Antibody changes against a bacterial DUF2249 domain-containing protein

A tyrosine on one of the target's helices sits among residues from both antibody chains, with a methionine, a histidine and a glutamate nearby. The target is a bacterial DUF2249 domain-containing protein, possibly just one domain of it, and the binder is an antibody Fv. All structures and outcomes here are computed predictions, plausible but untested by experiment.

Target sequence: MTTSFAATVNATEYPPHLKHKVIFETFDGLKAGEAMLLVNDHDPMPLHYQFELERPGIYEWEYIEKGPEWFRIRIGRIDGSSANA

Starting antibody: VH: EVQLQESGPSLVKPSQTLSLTCSVTGDSVSSGGWSWIRKFPGNKLEYMGYITSNGNTFYHPSLKSRISITRDTSKNQYYLQLNSVTTEDTATYYCASISNGVWGAGTTVTVSS VL: DIVLTQSPATLSVTPGDSVSLSCRASQSVDDILHWYQQKSHESPRLLIKYASESLSGIPSRFSGSGSGTDFTLSINSVETEDFGMYFCQQIGGWPLTFGGGTKLEIK

Backbone model:
Amino acid sequence: MTTSFAATVNATEYPPHLKHKVIFETFDGLKAGEAMLLVNDHDPMPLHYQFELERPGIYEWEYIEKGPEWFRIRIGRIDGSSANA
Amino acid sequence: EVQLQESGPSLVKPSQTLSLTCSVTGDSVSSGGWSWIRKFPGNKLEYMGYITSNGNTFYHPSLKSRISITRDTSKNQYYLQLNSVTTEDTATYYCASISNGVWGAGTTVTVSS
Amino acid sequence: DIVLTQSPATLSVTPGDSVSLSCRASQSVDDILHWYQQKSHESPRLLIKYASESLSGIPSRFSGSGSGTDFTLSINSVETEDFGMYFCQQIGGWPLTFGGGTKLEIK
């Protein structure tokens, strides 16, 4: 029920050319086990693909709210190295 | 190196389900994201969808009602299911690794009665 | 959908020529655009990612440039193994889309 986030980014507050930078810098600042909340006014499917391309195996993607007006996604940081032991 | 190999039928009848398998070697299917792409006669490419390292799936809007992408981590394979095919689904189907940029050789599927 | 328009559709050249292939997007994709090569009877091969980022194993004669809506793939001194199809792909919008391709063929 209660979800704790280390950071929140509302993508609608940024011009398009800054969205990727802000989101990925925020994610890179998370510690393993922490998560950020992404808020957007449409399903950010290209961003999800970019996470698979750029940060494979170290992130989690979970919809907290999936439209129609607002999308809220939990993007969690995991320690990819522990999965190989 | 990561290698991908498509397998499945080369001929499917209209209204049936097209089922393809991608066998992955050199990487775990659970550690990255995996795509299905098709190339129509005339060299037009369409990105059909993908499955993420977390098991989430995302599909081209025009296919959303009839496509399914799944995986089996124990076999290190992932799959395409395309329901209710028509002759317009005739294409070469490729599986691909998102993070590695590596594609399979492709498998040509003809939809014909 | 973001439409990628590649030009020319066919480019006929002699080995040793230098060429440029164009990809234009119907709306900005920033620099989130990839270039692929597909030779006859082969799978596509990623040449350039993020408009201009070089990849290990790709000859240095291939380079990319552009941002926003206008992108160029350049091949310096075309070699005989370079003939084939070239596609751009955008990853800035959903659904992901490809250009229609440019066929590079021997003159």

Numbering runs sequentially along each chain. Antibody residues are labelled heavy or light, and the tyrosine just described is target Tyr49. Each mutant is made from, and compared with, the baseline: the best design up to that point.

1. Is binding gained or reduced with heavy Ser53Tyr? Prediction: Gained. In the starting design, this CDR-H2 serine hydrogen-bonds to target Glu52 through both its backbone and its side chain. Tyrosine keeps the backbone bond and gives up the other, but it reaches a target strand, where it lies against Tyr59 and bonds to that residue's backbone. The gain probably comes from covering surface that serine is too short to reach. This mutant becomes the baseline.

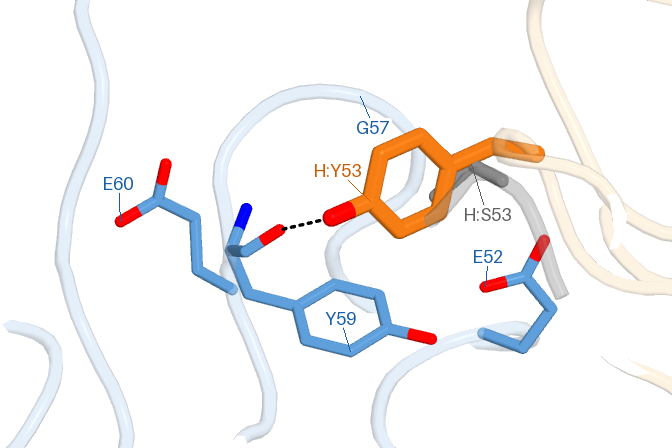
Heavy Ser53Tyr near target Glu52, Gly57, Tyr59 and Glu60, with the old side chain in gray, the new one in orange and target residues in blue. Only one of the repeated predictions is pictured each time, with dashes for its possible hydrogen bonds; the text counts only contacts that most of the models share.

2. Is this binder improved by light Gly92Asp? Prediction: It appears so. Glycine and aspartate alike only graze target Pro46 and Gln50 from this CDR-L3 position, so local contacts do not explain the result. The differences lie elsewhere. Heavy Tyr50 gains a hydrogen bond to the backbone of target Met45, heavy Thr52 settles against target His48, and heavy Tyr53 moves its bond from the backbone of target Tyr59 to that of Trp61. A small shift in how the antibody sits may be responsible. The change is carried forward.

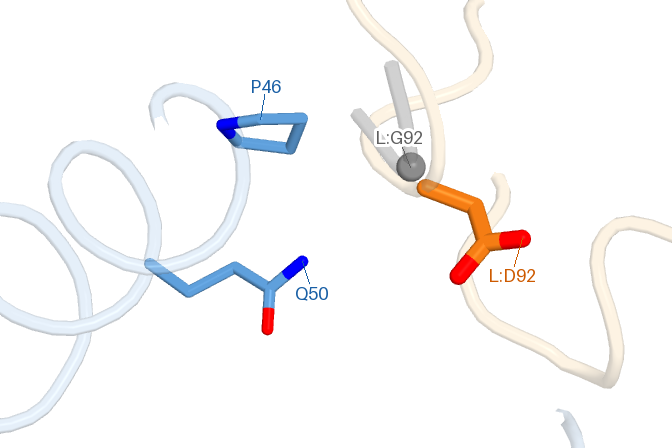
Light Gly92Asp with target Pro46 and Gln50.

3. Should heavy Tyr53Phe/light Tyr50Leu be avoided? Prediction: Yes, binding drops sharply. Phenylalanine at heavy 53 keeps the backbone bond to target Glu52 and rests against target Gly57 and Tyr59, but without a hydroxyl it no longer bonds to the backbone of target Trp61. In CDR-L2, light Tyr50 lies across target Leu53 and Glu54, whereas leucine only brushes Glu54. Both changes remove a hydroxyl and cost contacts, so the blame cannot be assigned to either alone. The baseline stays.

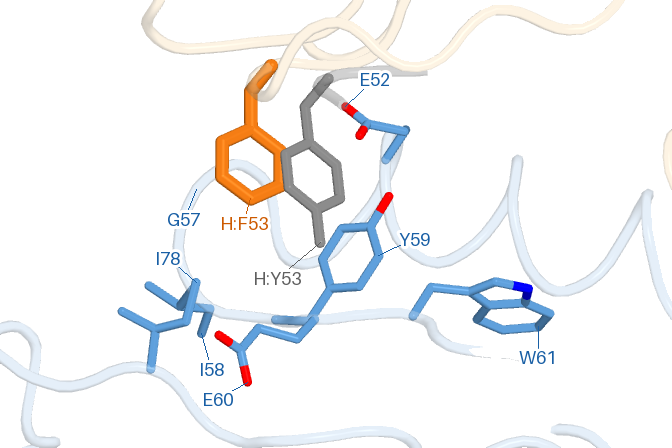
The heavy Tyr53Phe change beside target Glu52, Gly57, Tyr59, Glu60 and Trp61.

4. Does the light Trp94Arg mutant lose or gain affinity relative to the baseline? Prediction: It loses a great deal of affinity. The CDR-L3 tryptophan covers target Met45 and Pro46, a nonpolar patch well suited to a broad ring. With arginine, the antibody cannot be placed reliably on the target, so its new contacts are unknown. A flexible, charged side chain is presumably a poor cover for this patch. Tryptophan is retained.

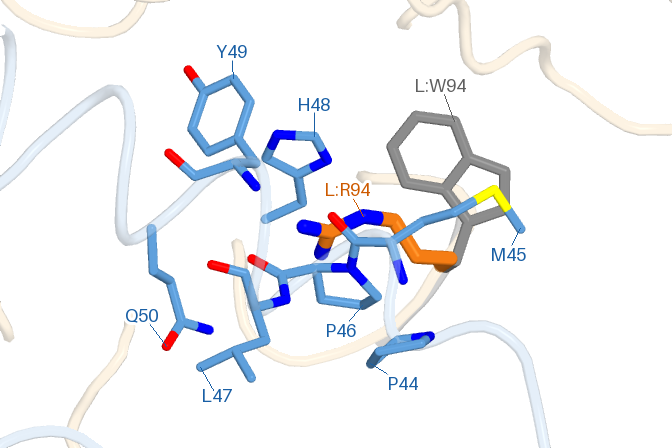
Light Trp94Arg, laid onto the earlier design's pose, near target Met45, Pro46, His48 and Tyr49.

5. Is binding gained or reduced with heavy Tyr50Phe? Prediction: Gained. This CDR-H2 tyrosine leans on target Tyr49 and hydrogen-bonds to the backbone of target Met45 and Tyr49. Phenylalanine keeps the ring contact and loses the hydrogen bonding, so the contacts alone do not account for the improvement. One possibility is that burying the hydroxyl costs more in lost interactions with water than its bonds repay. This mutant is the new baseline.

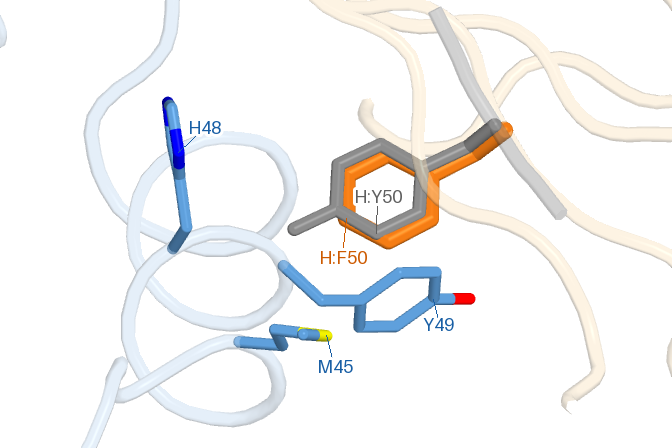
Heavy Tyr50Phe with target Met45, His48 and Tyr49.

6. Is this binder improved by heavy Asn54Gln? Prediction: It appears not; binding is about the same. The CDR-H2 asparagine has only a glancing contact with target Trp61. Glutamine, longer by a methylene, lies against target Glu60 and bonds to the Trp61 backbone. Meanwhile, heavy Tyr53 gives up its own bond to that backbone and returns to the backbone of target Tyr59. The neighbours seem to trade partners with little net benefit, and asparagine stays.

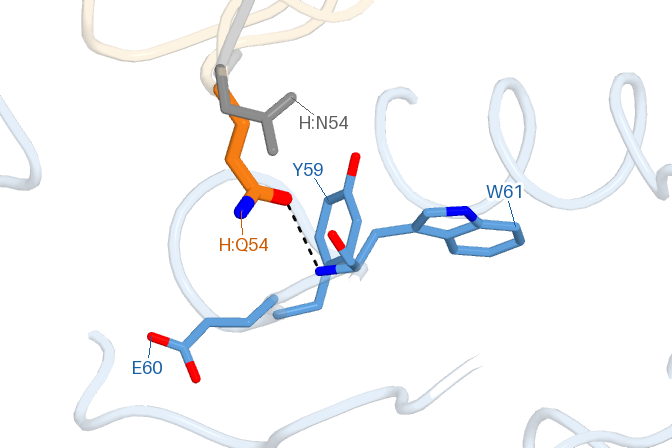
Heavy Asn54Gln beside target Tyr59, Glu60 and Trp61.

7. Should heavy Tyr53Ala be avoided? Prediction: Yes, binding falls steeply. Alanine preserves the backbone bond to target Glu52, which needs no particular side chain. It loses the ring's contact with target Glu52 and Tyr59, along with the bond to the backbone of target Trp61. Because this change is made alone, it is good evidence that the tyrosine side chain matters in the model. The baseline is unchanged.

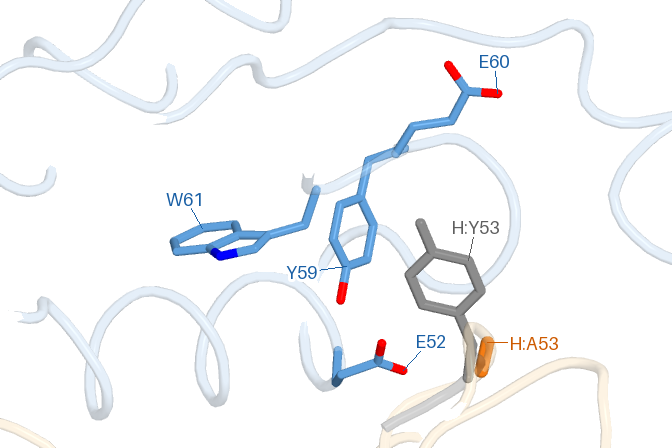
Heavy Tyr53Ala with target Glu52, Tyr59, Glu60 and Trp61.

8. Does the heavy Tyr53Ser mutant lose or gain affinity relative to the baseline? Prediction: It loses affinity. Restoring the original serine keeps the backbone bond to target Glu52 and brings back the side-chain bond to it, but the contacts with target Tyr59 and Trp61 disappear. The predicted loss is clear, though smaller than with alanine, perhaps because serine's hydroxyl offers partial compensation. Tyrosine keeps its place.

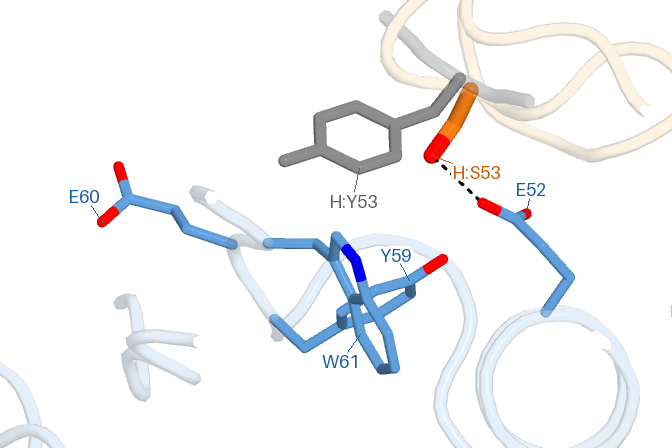
Heavy Tyr53Ser with target Glu52, Tyr59, Glu60 and Trp61.

9. Is binding gained or reduced with light Tyr50His? Prediction: Neither; it is essentially unchanged. In the baseline, the tyrosine touches target Leu53 and Glu54 and hydrogen-bonds to Glu54. The smaller histidine ring loses Leu53 but still rests against Glu54 and bonds to it. This suggests that a polar link to the glutamate can suffice here without the leucine contact. The change is not adopted.

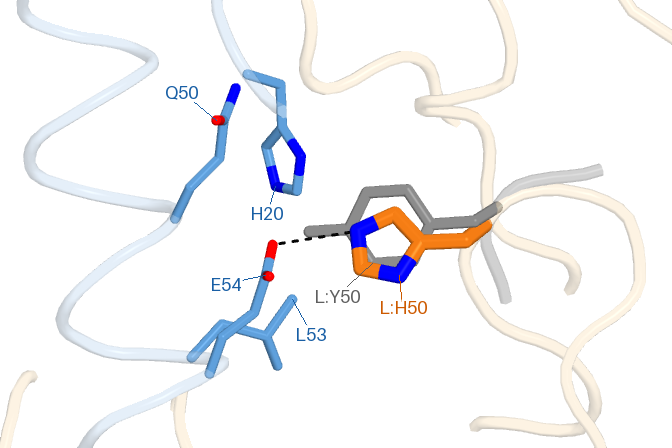
Light Tyr50His near target His20, Gln50, Leu53 and Glu54.

10. Is this binder improved by heavy Thr52Ser/Phe58Tyr? Prediction: It appears so, and by a wide margin. Both positions are in CDR-H2. Serine touches target His48 as threonine does, with one methyl group less. Tyrosine keeps phenylalanine's contacts with target Met45 and His48 and adds hydrogen bonds to target His48 and Tyr63. Heavy Phe50 now meets His48 as well. The new hydroxyl is an attractive explanation, but the smaller serine may also allow a closer fit, and neither change is tested alone. Both enter the baseline.

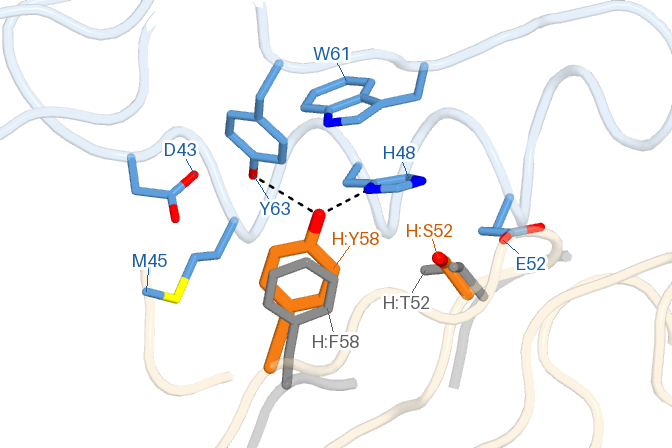
Heavy Thr52Ser/Phe58Tyr among target Asp43, Met45, His48, Glu52, Trp61 and Tyr63.

11. Should heavy Gly33Lys/Tyr53Val be avoided? Prediction: Yes, binding drops heavily. The CDR-H1 glycine bonds to target Glu52 through its backbone. Lysine loses that bond, instead lying along Glu52 and hydrogen-bonding to target His48 and Tyr59. Valine at heavy 53 makes no lasting contact, where tyrosine engages target Glu52, Tyr59, Glu60 and Trp61. Heavy Phe50 and Ser52 also lose touch with His48. Removing the tyrosine is unfavorable in other mutants too, and lysine may add crowding, but their shares cannot be separated. Neither change is kept.

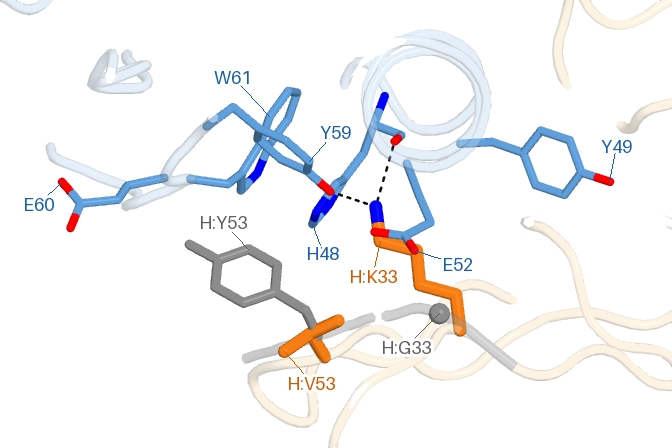
Heavy Gly33Lys/Tyr53Val with target His48, Tyr49, Glu52, Tyr59, Glu60 and Trp61.

12. Does the heavy Ser52Leu/Tyr58Asn mutant lose or gain affinity relative to the baseline? Prediction: It loses much of its affinity. Leucine keeps serine's contact with target His48 and extends to target Glu52. Asparagine still touches target Met45 but loses tyrosine's ring contact with His48 and its bonds to His48 and target Tyr63. Heavy Phe50 also leaves His48, and heavy Tyr53 loses its hold on Glu52. The bulkier leucine may push the loop away, the shorter asparagine may leave a gap, or both. The baseline stands.

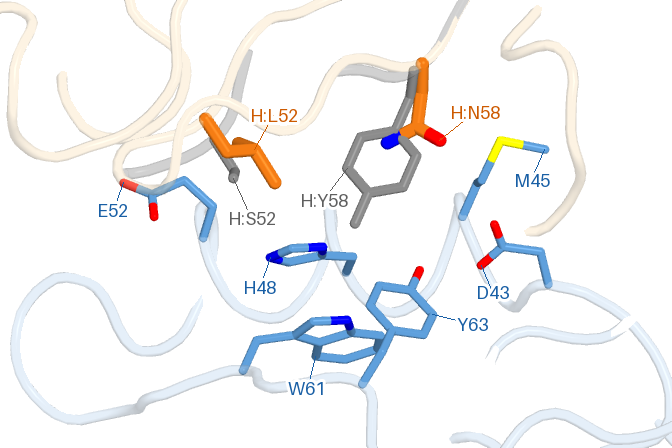
Heavy Ser52Leu/Tyr58Asn among target Asp43, Met45, His48, Glu52, Trp61 and Tyr63.

13. Is binding gained or reduced with light Tyr50Lys? Prediction: Neither; it stays about level. Lysine exchanges the tyrosine's contacts with target Leu53 and Glu54, hydrogen bond included, for a salt bridge to Glu54. Tyrosine, histidine and lysine thus fare alike in the model, probably because each gives that glutamate a polar partner. Leucine cannot do so, though it is only tried alongside another change. Tyrosine remains.

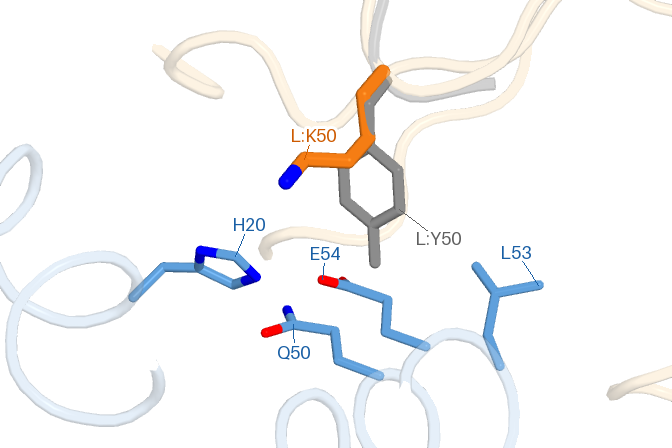
Light Tyr50Lys near target His20, Gln50, Leu53 and Glu54.

14. Is this binder improved by light Asp30Thr? Prediction: It appears not; little changes. The CDR-L1 aspartate sits against target His17. Threonine keeps that contact and also touches target Pro16. Neither the negative charge nor the added contact seems to count for much, although their effects could cancel. Aspartate is left in place.

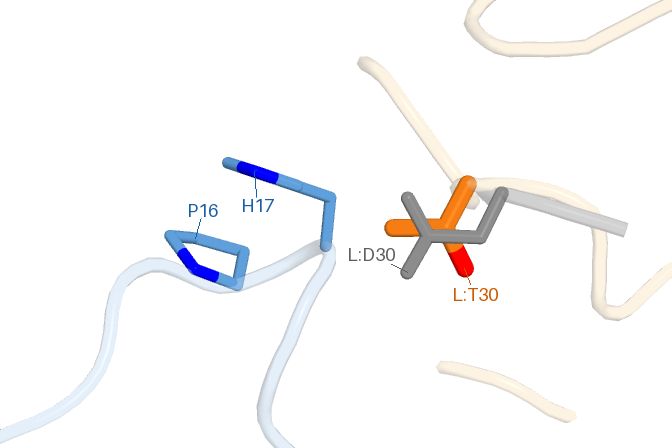
Light Asp30Thr with target Pro16 and His17.

15. Should heavy Ile98Arg be avoided? Prediction: Yes, binding is far weaker. The CDR-H3 isoleucine nestles against target Tyr49, Glu52 and Leu53. Arginine touches only Glu52, without forming a salt bridge, and neighbouring heavy Ser99 loses its contact with target Pro56. Despite the nearby acid, this spot appears to need a compact hydrophobic side chain that fits against the tyrosine and leucine. The change is dropped.

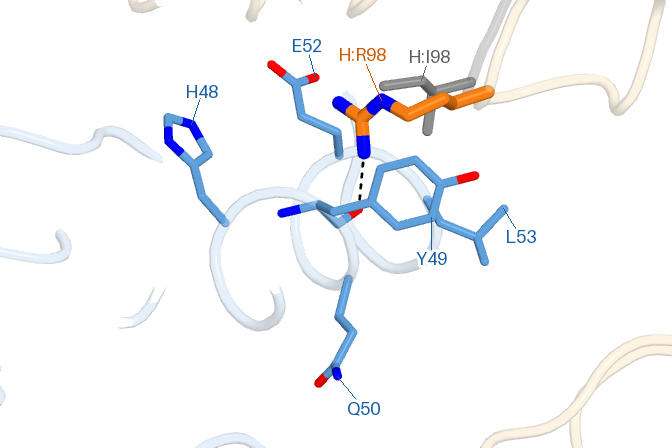
Heavy Ile98Arg with target His48, Tyr49, Gln50, Glu52 and Leu53.

The best design overall is mutant 10, which carries heavy Tyr50Phe/Thr52Ser/Ser53Tyr/Phe58Tyr and light Gly92Asp. It is predicted to bind far better than the starting antibody, and its interface is modelled with confidence.

Final antibody: VH: EVQLQESGPSLVKPSQTLSLTCSVTGDSVSSGGWSWIRKFPGNKLEYMGFISYNGNTYYHPSLKSRISITRDTSKNQYYLQLNSVTTEDTATYYCASISNGVWGAGTTVTVSS VL: DIVLTQSPATLSVTPGDSVSLSCRASQSVDDILHWYQQKSHESPRLLIKYASESLSGIPSRFSGSGSGTDFTLSINSVETEDFGMYFCQQIDGWPLTFGGGTKLEIK

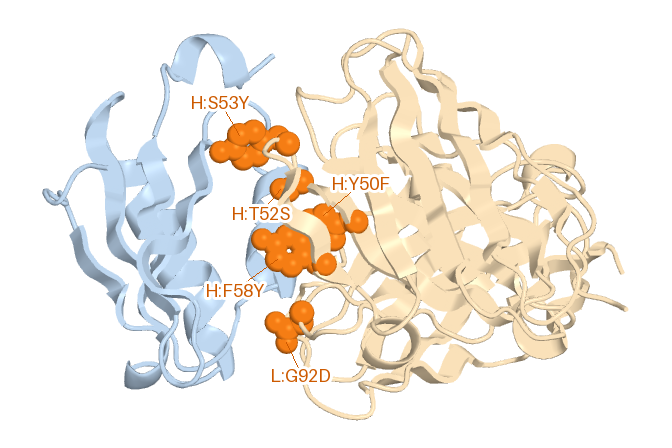
The whole final complex, with the target in pale blue, the antibody in pale orange and the side chains that differ from the start as orange spheres.

The predictions favor a binder that surrounds target Tyr49 and its neighbours with nonpolar surface. That means phenylalanine over tyrosine at heavy 50, isoleucine at heavy 98 against target Tyr49 and Leu53, and tryptophan at light 94 over target Met45 and Pro46. Heavy Tyr47, light Ile91 and light Leu96 also touch Tyr49, though they are not varied here.

Around this core, the model favors rings that also hydrogen-bond. Tyrosine at heavy 53 spans from target Glu52 to the strand bearing Tyr59 and Trp61. Tyrosine at heavy 58, paired with a small serine at heavy 52, engages target His48 and Tyr63. Aspartate at light 92 is preferred to glycine for unclear reasons. There is more freedom at light 50, where tyrosine, histidine or lysine can partner target Glu54, and in the swaps tried at heavy 54 and light 30.

The predictions argue against arginine at heavy 98 or light 94 and against small side chains at heavy 53. They also disfavor heavy Tyr53Phe/light Tyr50Leu, heavy Gly33Lys/Tyr53Val and heavy Ser52Leu/Tyr58Asn, each judged only as a pair.